Interviewer: The target is a winged helix-turn-helix transcriptional regulator from a Clostridiales bacterium, possibly just one domain of it.

Target sequence: MSDRKNKYGTNVLDKNEHIPQRQEGNAEPKMTPIRMINEVSRLFWEVAHERYPNDMMQNSYRLILIQLAIREGRSQLELAQSTHLKPPTISVTLQKMEADGLVVRYIDRDDMRTTRVYLTEKGRDFNRRVQSVIKAVDEIATSGMTEEETETLYKILSKIRQNLTEAKSQ

Starting nanobody, numbered sequentially along the chain: QVQLVESGGGLVQAGGSLRLSCAASGSISSIDATGWYRQAPGKQRDFLAVIYSGGSTDYADSVKGRFTISRDNAKNTAYLQMNSLKVEDTAVYYCAALLLGLGALVYWGQGTQVTVSS

In silico complex, binder last:
Amino acid sequence: MSDRKNKYGTNVLDKNEHIPQRQEGNAEPKMTPIRMINEVSRLFWEVAHERYPNDMMQNSYRLILIQLAIREGRSQLELAQSTHLKPPTISVTLQKMEADGLVVRYIDRDDMRTTRVYLTEKGRDFNRRVQSVIKAVDEIATSGMTEEETETLYKILSKIRQNLTEAKSQ
Amino acid sequence: QVQLVESGGGLVQAGGSLRLSCAASGSISSIDATGWYRQAPGKQRDFLAVIYSGGSTDYADSVKGRFTISRDNAKNTAYLQMNSLKVEDTAVYYCAALLLGLGALVYWGQGTQVTVSS
């Protein structure tokens, strides 16, 4: 039995109202493949956070850091487009990342209306640390899987990805 | 693990052309993008071009119109066609495989030397 603690110290599973009353239908709801994928994704990030409990490990930070790892010097507009974050979110997030020492911003010398974003050394180090944590948790998540199981999983997930990609194009 | 092997570098006269190749092997099904970068002696590694698995591309301003990135999915190989080469293009050229989504995991090739003589 997994040990799940209530954050207030009470046992949420120990209720004396355990009345012998049957709910309609004894069938447990089966988790659809998409619901299972969502649960696995949530658990993945919970384990990653336990290994690297860092407030800078936010989704908006990661999306921006990924884009800057590909190419530094992107404008705020380019970052909004590539991350699919709304412009106000990009602006607030970059302000916070700059305060955290992860990025610096310069006004473009050739276009004074454009601000370009660069990683600091701390930002590059943080990006490497995040990559390391993700790799470690991926190894945990796939522990005990055979090569055949891993290959089959890739094939199944690739089919789901293709189906969803094709649906977007319509 | 992803392994990358660059080829196609060498000596070329200014104004000439070269085509670099980057062959990927290993666990390649998860590569989301392939990029080309270069590093001249004493300088930081510069971005040149990237091609995403969906086919879209992006280029550094310094090489737009001269360099073209492309990909052959059947061979798991990315190419960088470099035209109108200049002496300042002399550098070690690196390809990179990018696994994006949860974080940015980057695998680098060993590099290939390009030397442009005047």
């Amino acid at each position: 039995m997994s040990d799940r603690k209530n954050k207030y110290g009470t046992n949420v599973l120990d209720k004396n109202e355990h009345i012998p009353q049957r709910q309609e239908g004894n069938a447990e709801p089966k988790m659809t493949p998409i619901r299972m994928i969502n649960e696995v994704s949530r658990l993945f990030w919970e384990v990653a956070h336990e290994r690297y409990p860092n407030d800078m490990m936010q989704n908006s930070y990661r999306l921006i850091l990924i884009q800057l790892a590909i190419r530094e010097g992107r404008s705020q507009l380019e970052l909004a487009q590539s991350t699919h974050l709304k412009p106000p979110t990009i602006s607030v997030t970059l302000q916070k990342m700059e305060a955290d020492g992860l990025v610096v911003r310069y006004i473009d010398r050739d276009d004074m209306r454009t601000t370009r974003v660069y990683l600091t050394e701390k930002g590059r180090d943080f990006n490497r640390r995040v990559q390391s944590v993700i790799k470690a948790v991926d190894e945990i998540a796939t522990s005990g899987m055979t090569e055949e199981e891993t290959e089959t999983l890739y094939k199944i997930l690739s089919k789901i990805r293709q189906n969803l990609t094709e649906a977007k194009s319509q | 693990q992803v392994q990358l092997v660059e080829s196609g570098g060498g000596l070329v006269q200014a104004g000439g052309s070269l085509r670099l190749s980057c062959a990927a092997s290993g666990s390649i099904s998860s590569i989301d993008a392939t990029g080309w970068y270069r590093q001249a002696p004493g300088k930081q590694r510069d971005f040149l071009a990237v091609i995403y698995s969906g086919g879209s591309t992006d280029y550094a301003d310094s090489v737009k119109g001269r360099f073209t990135i492309s990909r052959d999915n059947a061979k798991n190989t990315a190419y960088l066609q470099m035209n109108s080469l200049k002496v300042e293009d002399t550098a070690v050229y690196y390809c990179a495989a990018l696994l994006l989504g949860l974080g940015a995991l980057v695998y680098w090739g060993q590099g290939t030397q390009v030397t442009v003589s005047s």

Designer: Every structure and every effect on binding described here comes from computation, not experiment.

Interviewer: The first mutant changes the binder's CDR3 with L98R and L100V. L98 grazes the target's I70, and L100 rests against it. What happens?

Designer: The modelled interface deteriorates sharply, leaving no reliable pose to inspect. Arginine's charge may be unwelcome beside greasy I70, but the shorter valine could also contribute.

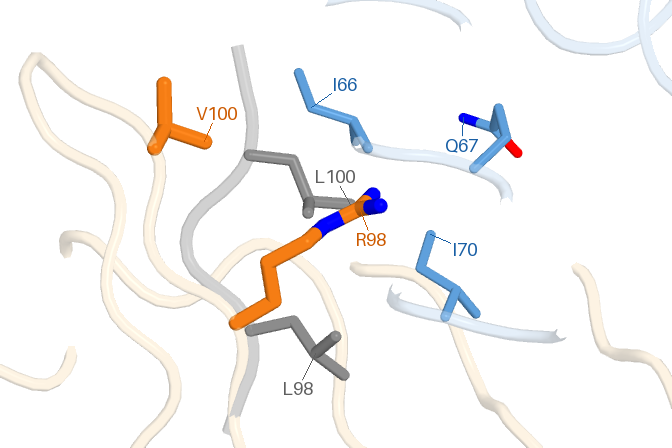
L98R and L100V near I66, Q67 and I70, with old side chains gray, new ones orange and target residues blue. Only one of the repeated predictions is pictured each time, with dashes for its possible hydrogen bonds; the text follows the consensus of the predictions, so the two can differ.

Interviewer: What about pairing L98R with I28T, in CDR1, where the isoleucine has no lasting target contact?

Designer: Again the modelled interface deteriorates badly, and the binder's placement is uncertain. L98R is common to both mutants, making it the likely cause, though it never appears alone. The starting design remains the incumbent.

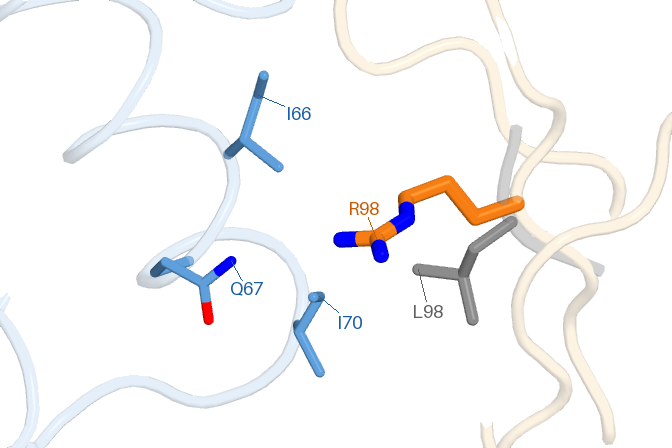
L98R with the target's I66, Q67 and I70.

Interviewer: Next come Y52F and L100I. Y52, in CDR2, brushes the target's I70 and R74, while L100 leans on I70.

Designer: The modelled interface holds level, so neither is kept. Neither new residue touches the target consistently, suggesting that the tyrosine hydroxyl and the leucine's exact shape matter little here.

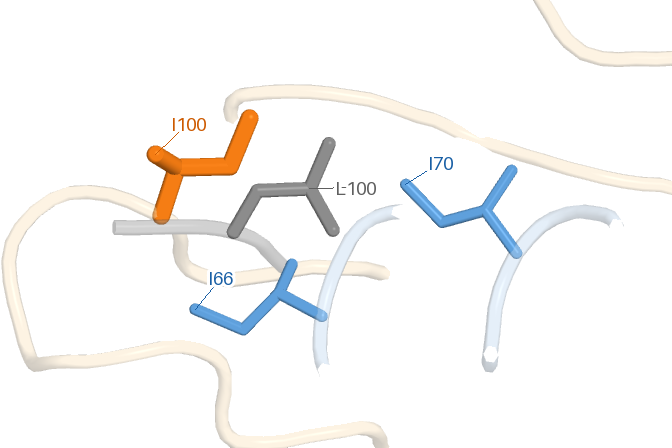
L100I with the target's I66 and I70.

Interviewer: A104, in CDR3, sits against the target's I66 and hydrogen-bonds to Q131 through its backbone. How does A104Y fare?

Designer: It makes little difference to the modelled interface and is dropped. Tyrosine still meets I66, and the binder's L102, L105 and V106 gain contact with S41, I134 and Q131 respectively. However, backbone bonds to Q131, R62 and R71 disappear, as does the salt bridge from the binder's D58 to R74. Gains and losses seem to cancel.

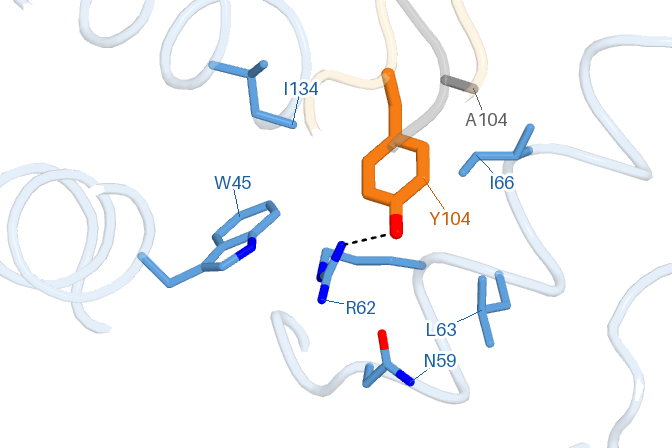
A104Y among the target's W45, N59, R62, L63, I66 and I134.

Interviewer: Take Y52N with L102N. Y52 has only those light contacts, whereas L102, in CDR3, lies against the target's F44 and W45 and bonds to R62 through its backbone.

Designer: The modelled interface deteriorates, with no dependable pose. A polar amide may suit those aromatic rings poorly, but losing the binder's ring at 52 could matter too.

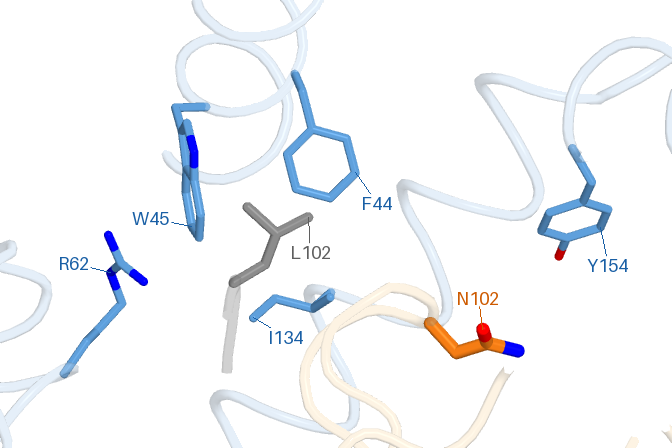
L102N with the target's F44, W45, R62, I134 and Y154.

Interviewer: In CDR1, S29 just reaches the target's Y154. What does S29K do?

Designer: The modelled interface is essentially unchanged, and the incumbent stays. Lysine forms a salt bridge with E151, lies along Y154 and makes a backbone bond to it. Meanwhile the binder's D58 loses its bridge to R74, which may offset those gains.

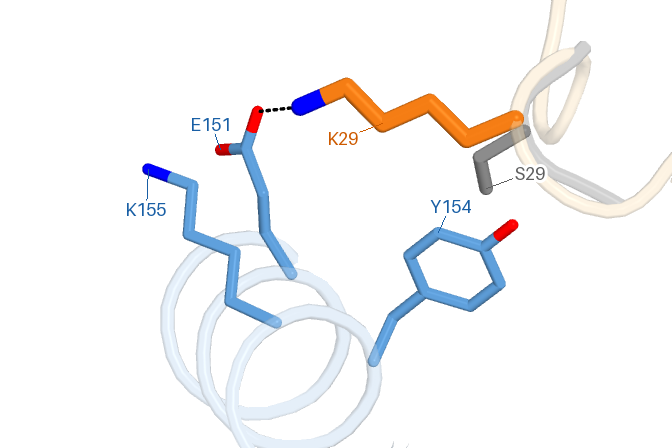
S29K with the target's E151, Y154 and K155.

Interviewer: And S29G with Y52L, replacing the residues that skim Y154 and the I70–R74 region respectively?

Designer: This pair makes the modelled interface deteriorate, and no pose can be trusted. Glycine may loosen CDR1. Alternatively, position 52 may prefer a ring, since phenylalanine is tolerated while the asparagine and leucine mutants both suffer. Their accompanying changes leave that unresolved.

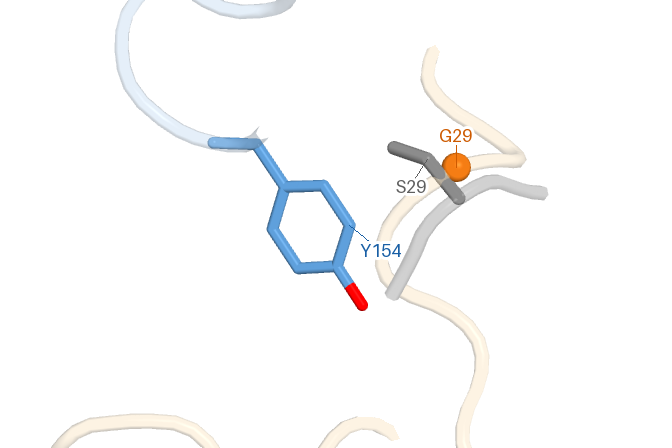
S29G beside the target's Y154.

Interviewer: Back at A104, with its I66 contact and backbone bond to Q131, what comes of A104S?

Designer: No real shift in the modelled interface, so alanine stays. Serine keeps the Q131 bond but leaves I66. The binder's L105 gains I134, while L102 loses F44 and its bond to R62. Position 104 appears tolerant of quite different side chains.

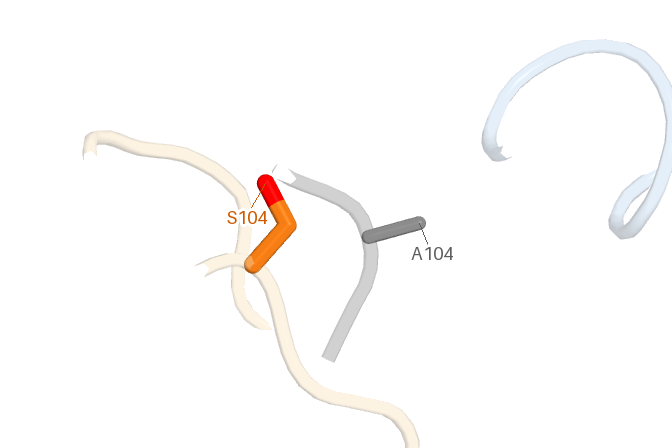
A104S, with no target residue close enough to be drawn.

Interviewer: Suppose L102K alone replaces the leucine that meets F44, W45 and R62.

Designer: The modelled interface deteriorates severely, and the prediction cannot settle on a pose. Lysine would bring positive charge close to R62 and a hydrophobic patch. Together with the asparagine mutant, this suggests the position prefers a nonpolar side chain.

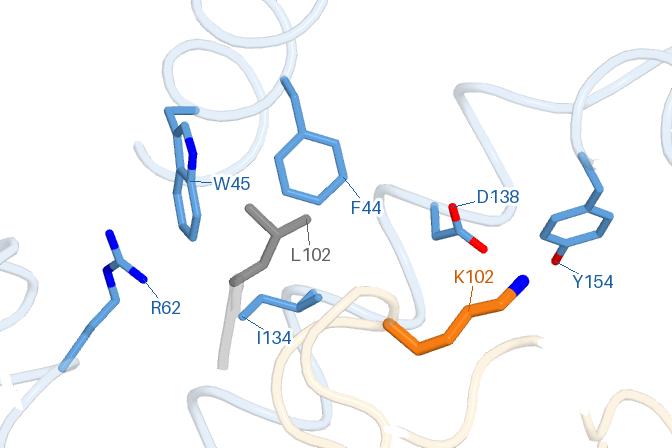
L102K with the target's F44, W45, R62, I134, D138 and Y154.

Interviewer: L100A trims the leucine resting on I70. What follows?

Designer: The modelled interface is about as good as before, and the change is not adopted. Alanine makes no consistent contact, and the binder's L102 loses W45 and its R62 bond. But Y37 now presses on I70, L98 on I66 and L105 on I134, so other binder residues apparently compensate. This tolerance also points toward L98R as the first mutant's problem.

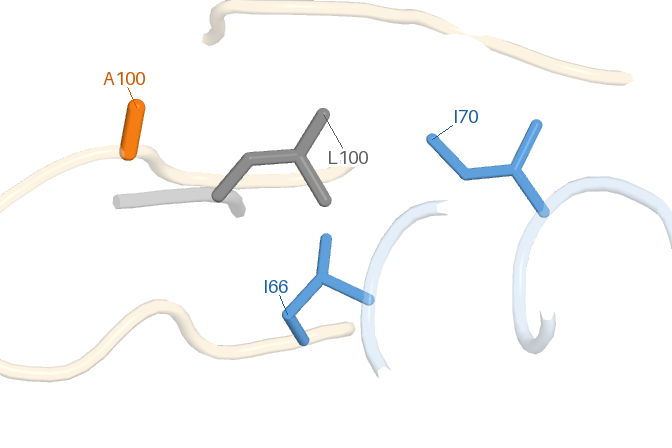
L100A with the target's I66 and I70.

Interviewer: Now consider L98F and G101V in CDR3. L98 only grazes I70, and G101 lightly touches R62 and I66.

Designer: The modelled interface improves, and this mutant becomes the incumbent. F98 spreads across the target's I66, A69 and I70, while V101 has no persistent contact. The binder's Q1 gains a hydrogen bond to D138, L105 meets I134, and V106 makes a backbone bond to Q131, although L102 gives up W45 and its R62 bond. A broad ring plausibly covers this hydrophobic helix face better, but valine might also help by shaping the loop, so they share the credit.

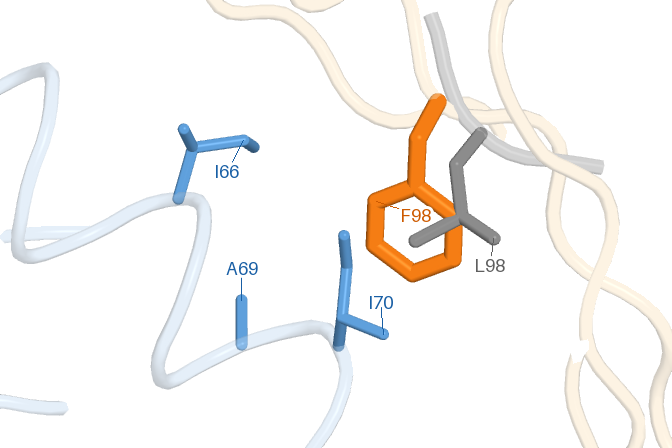
L98F with the target's I66, A69 and I70.

Interviewer: On that background, what about G103D? This CDR3 glycine makes only glancing contact with the target's R62 and I134.

Designer: With aspartate the modelled interface improves, so it carries forward. D103 hydrogen-bonds to R62 through its backbone, and the binder's A104 settles against that arginine. Replacing glycine may steady the loop, and negative charge may suit the neighborhood of R62, though no salt bridge appears.

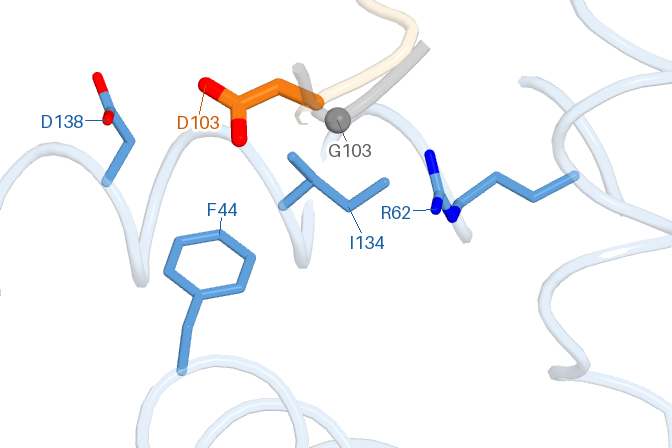
G103D with the target's F44, R62, I134 and D138.

Interviewer: V106, further along CDR3, touches the target's I66 and Q131, with backbone bonds to Q131 and K135. How does V106D compare?

Designer: It improves the modelled interface and joins the incumbent. Aspartate keeps the I66 contact and those backbone bonds, and adds a side-chain hydrogen bond to Q131, while the binder's A104 loses its own bond there. The likely advantage is that a carboxylate can accept a bond from glutamine's amide, which valine's side chain cannot.

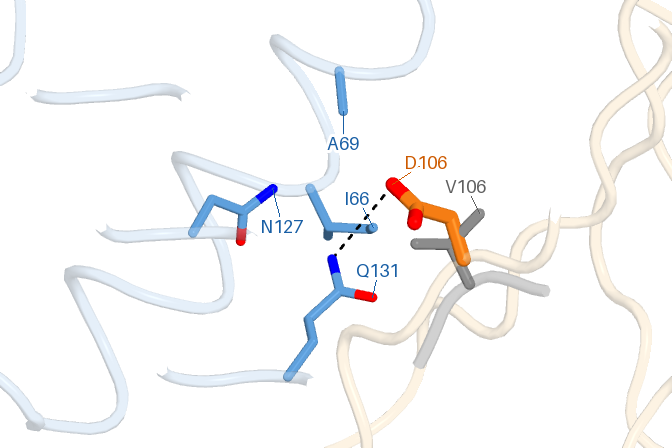
V106D with the target's I66, A69, N127 and Q131.

Interviewer: Another mutant combines F98L and L105D. F98 covers I66, A69 and I70, and L105, also in CDR3, nestles against Q131, I134 and K135.

Designer: The modelled interface deteriorates greatly and no convincing pose emerges, so both are rejected. Leucine at 98 supports a pose in the starting design, which casts suspicion on putting a charge against hydrophobic I134. Losing the ring may add to the damage.

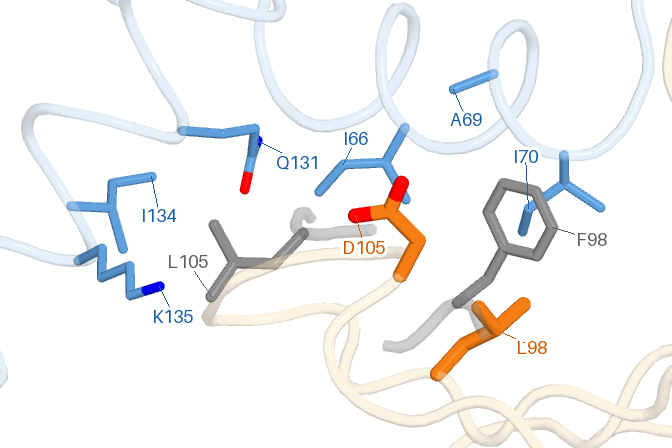
F98L and L105D with the target's I66, A69, I70, Q131, I134 and K135.

Interviewer: Y59, in CDR2, bonds to the target's R71 through its backbone. What is the effect of Y59P?

Designer: The modelled interface scarcely moves, and the incumbent stands. Proline loses the bond and only brushes R71, so that bond seems dispensable.

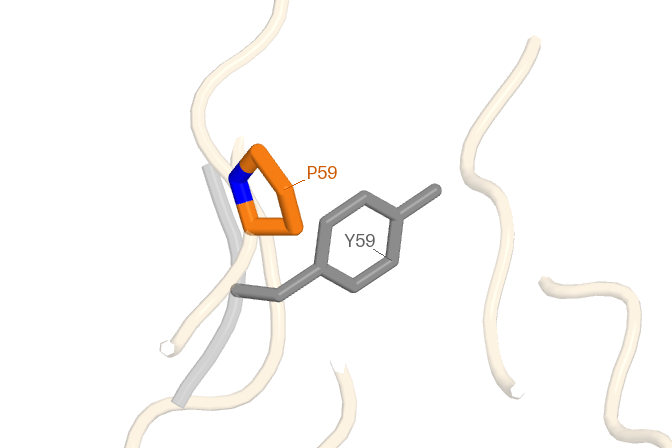
Y59P, with no target residue near enough to be drawn.

Interviewer: Which design comes out best overall?

Designer: The one carrying L98F, G101V, G103D and V106D. Its modelled interface improves greatly on the start, and its pose is predicted with confidence.

Final sequence: QVQLVESGGGLVQAGGSLRLSCAASGSISSIDATGWYRQAPGKQRDFLAVIYSGGSTDYADSVKGRFTISRDNAKNTAYLQMNSLKVEDTAVYYCAAFLLVLDALDYWGQGTQVTVSS

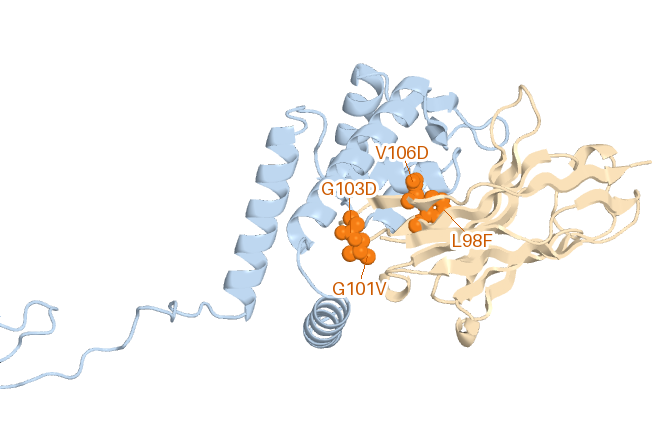
The whole final complex, with the target pale blue, the binder pale orange and side chains that differ from the start as orange spheres.

Interviewer: So what does this target want from a binder?

Designer: The predictions favor hydrophobic cover for the target's I66, A69 and I70, centered on the binder's F98, which arrives together with V101. Y37, V50 and L100 surround it, and L105 supplies nonpolar contact with I134. Polar partners border this core: aspartate at 103 for a backbone bond to R62, and aspartate at 106 for Q131 and a backbone bond to K135. The binder's F47 and D58 hold R71 through packing and a salt bridge.

Positions 59, 100 and 104 look forgiving, and extra contacts there or at 29 need not raise predicted affinity. The predictions argue most directly against lysine at 102. More tentatively, they favor keeping a ring at 52 and avoiding arginine at 98, asparagine at 102 and aspartate at 105, where the binder faces hydrophobic parts of the target.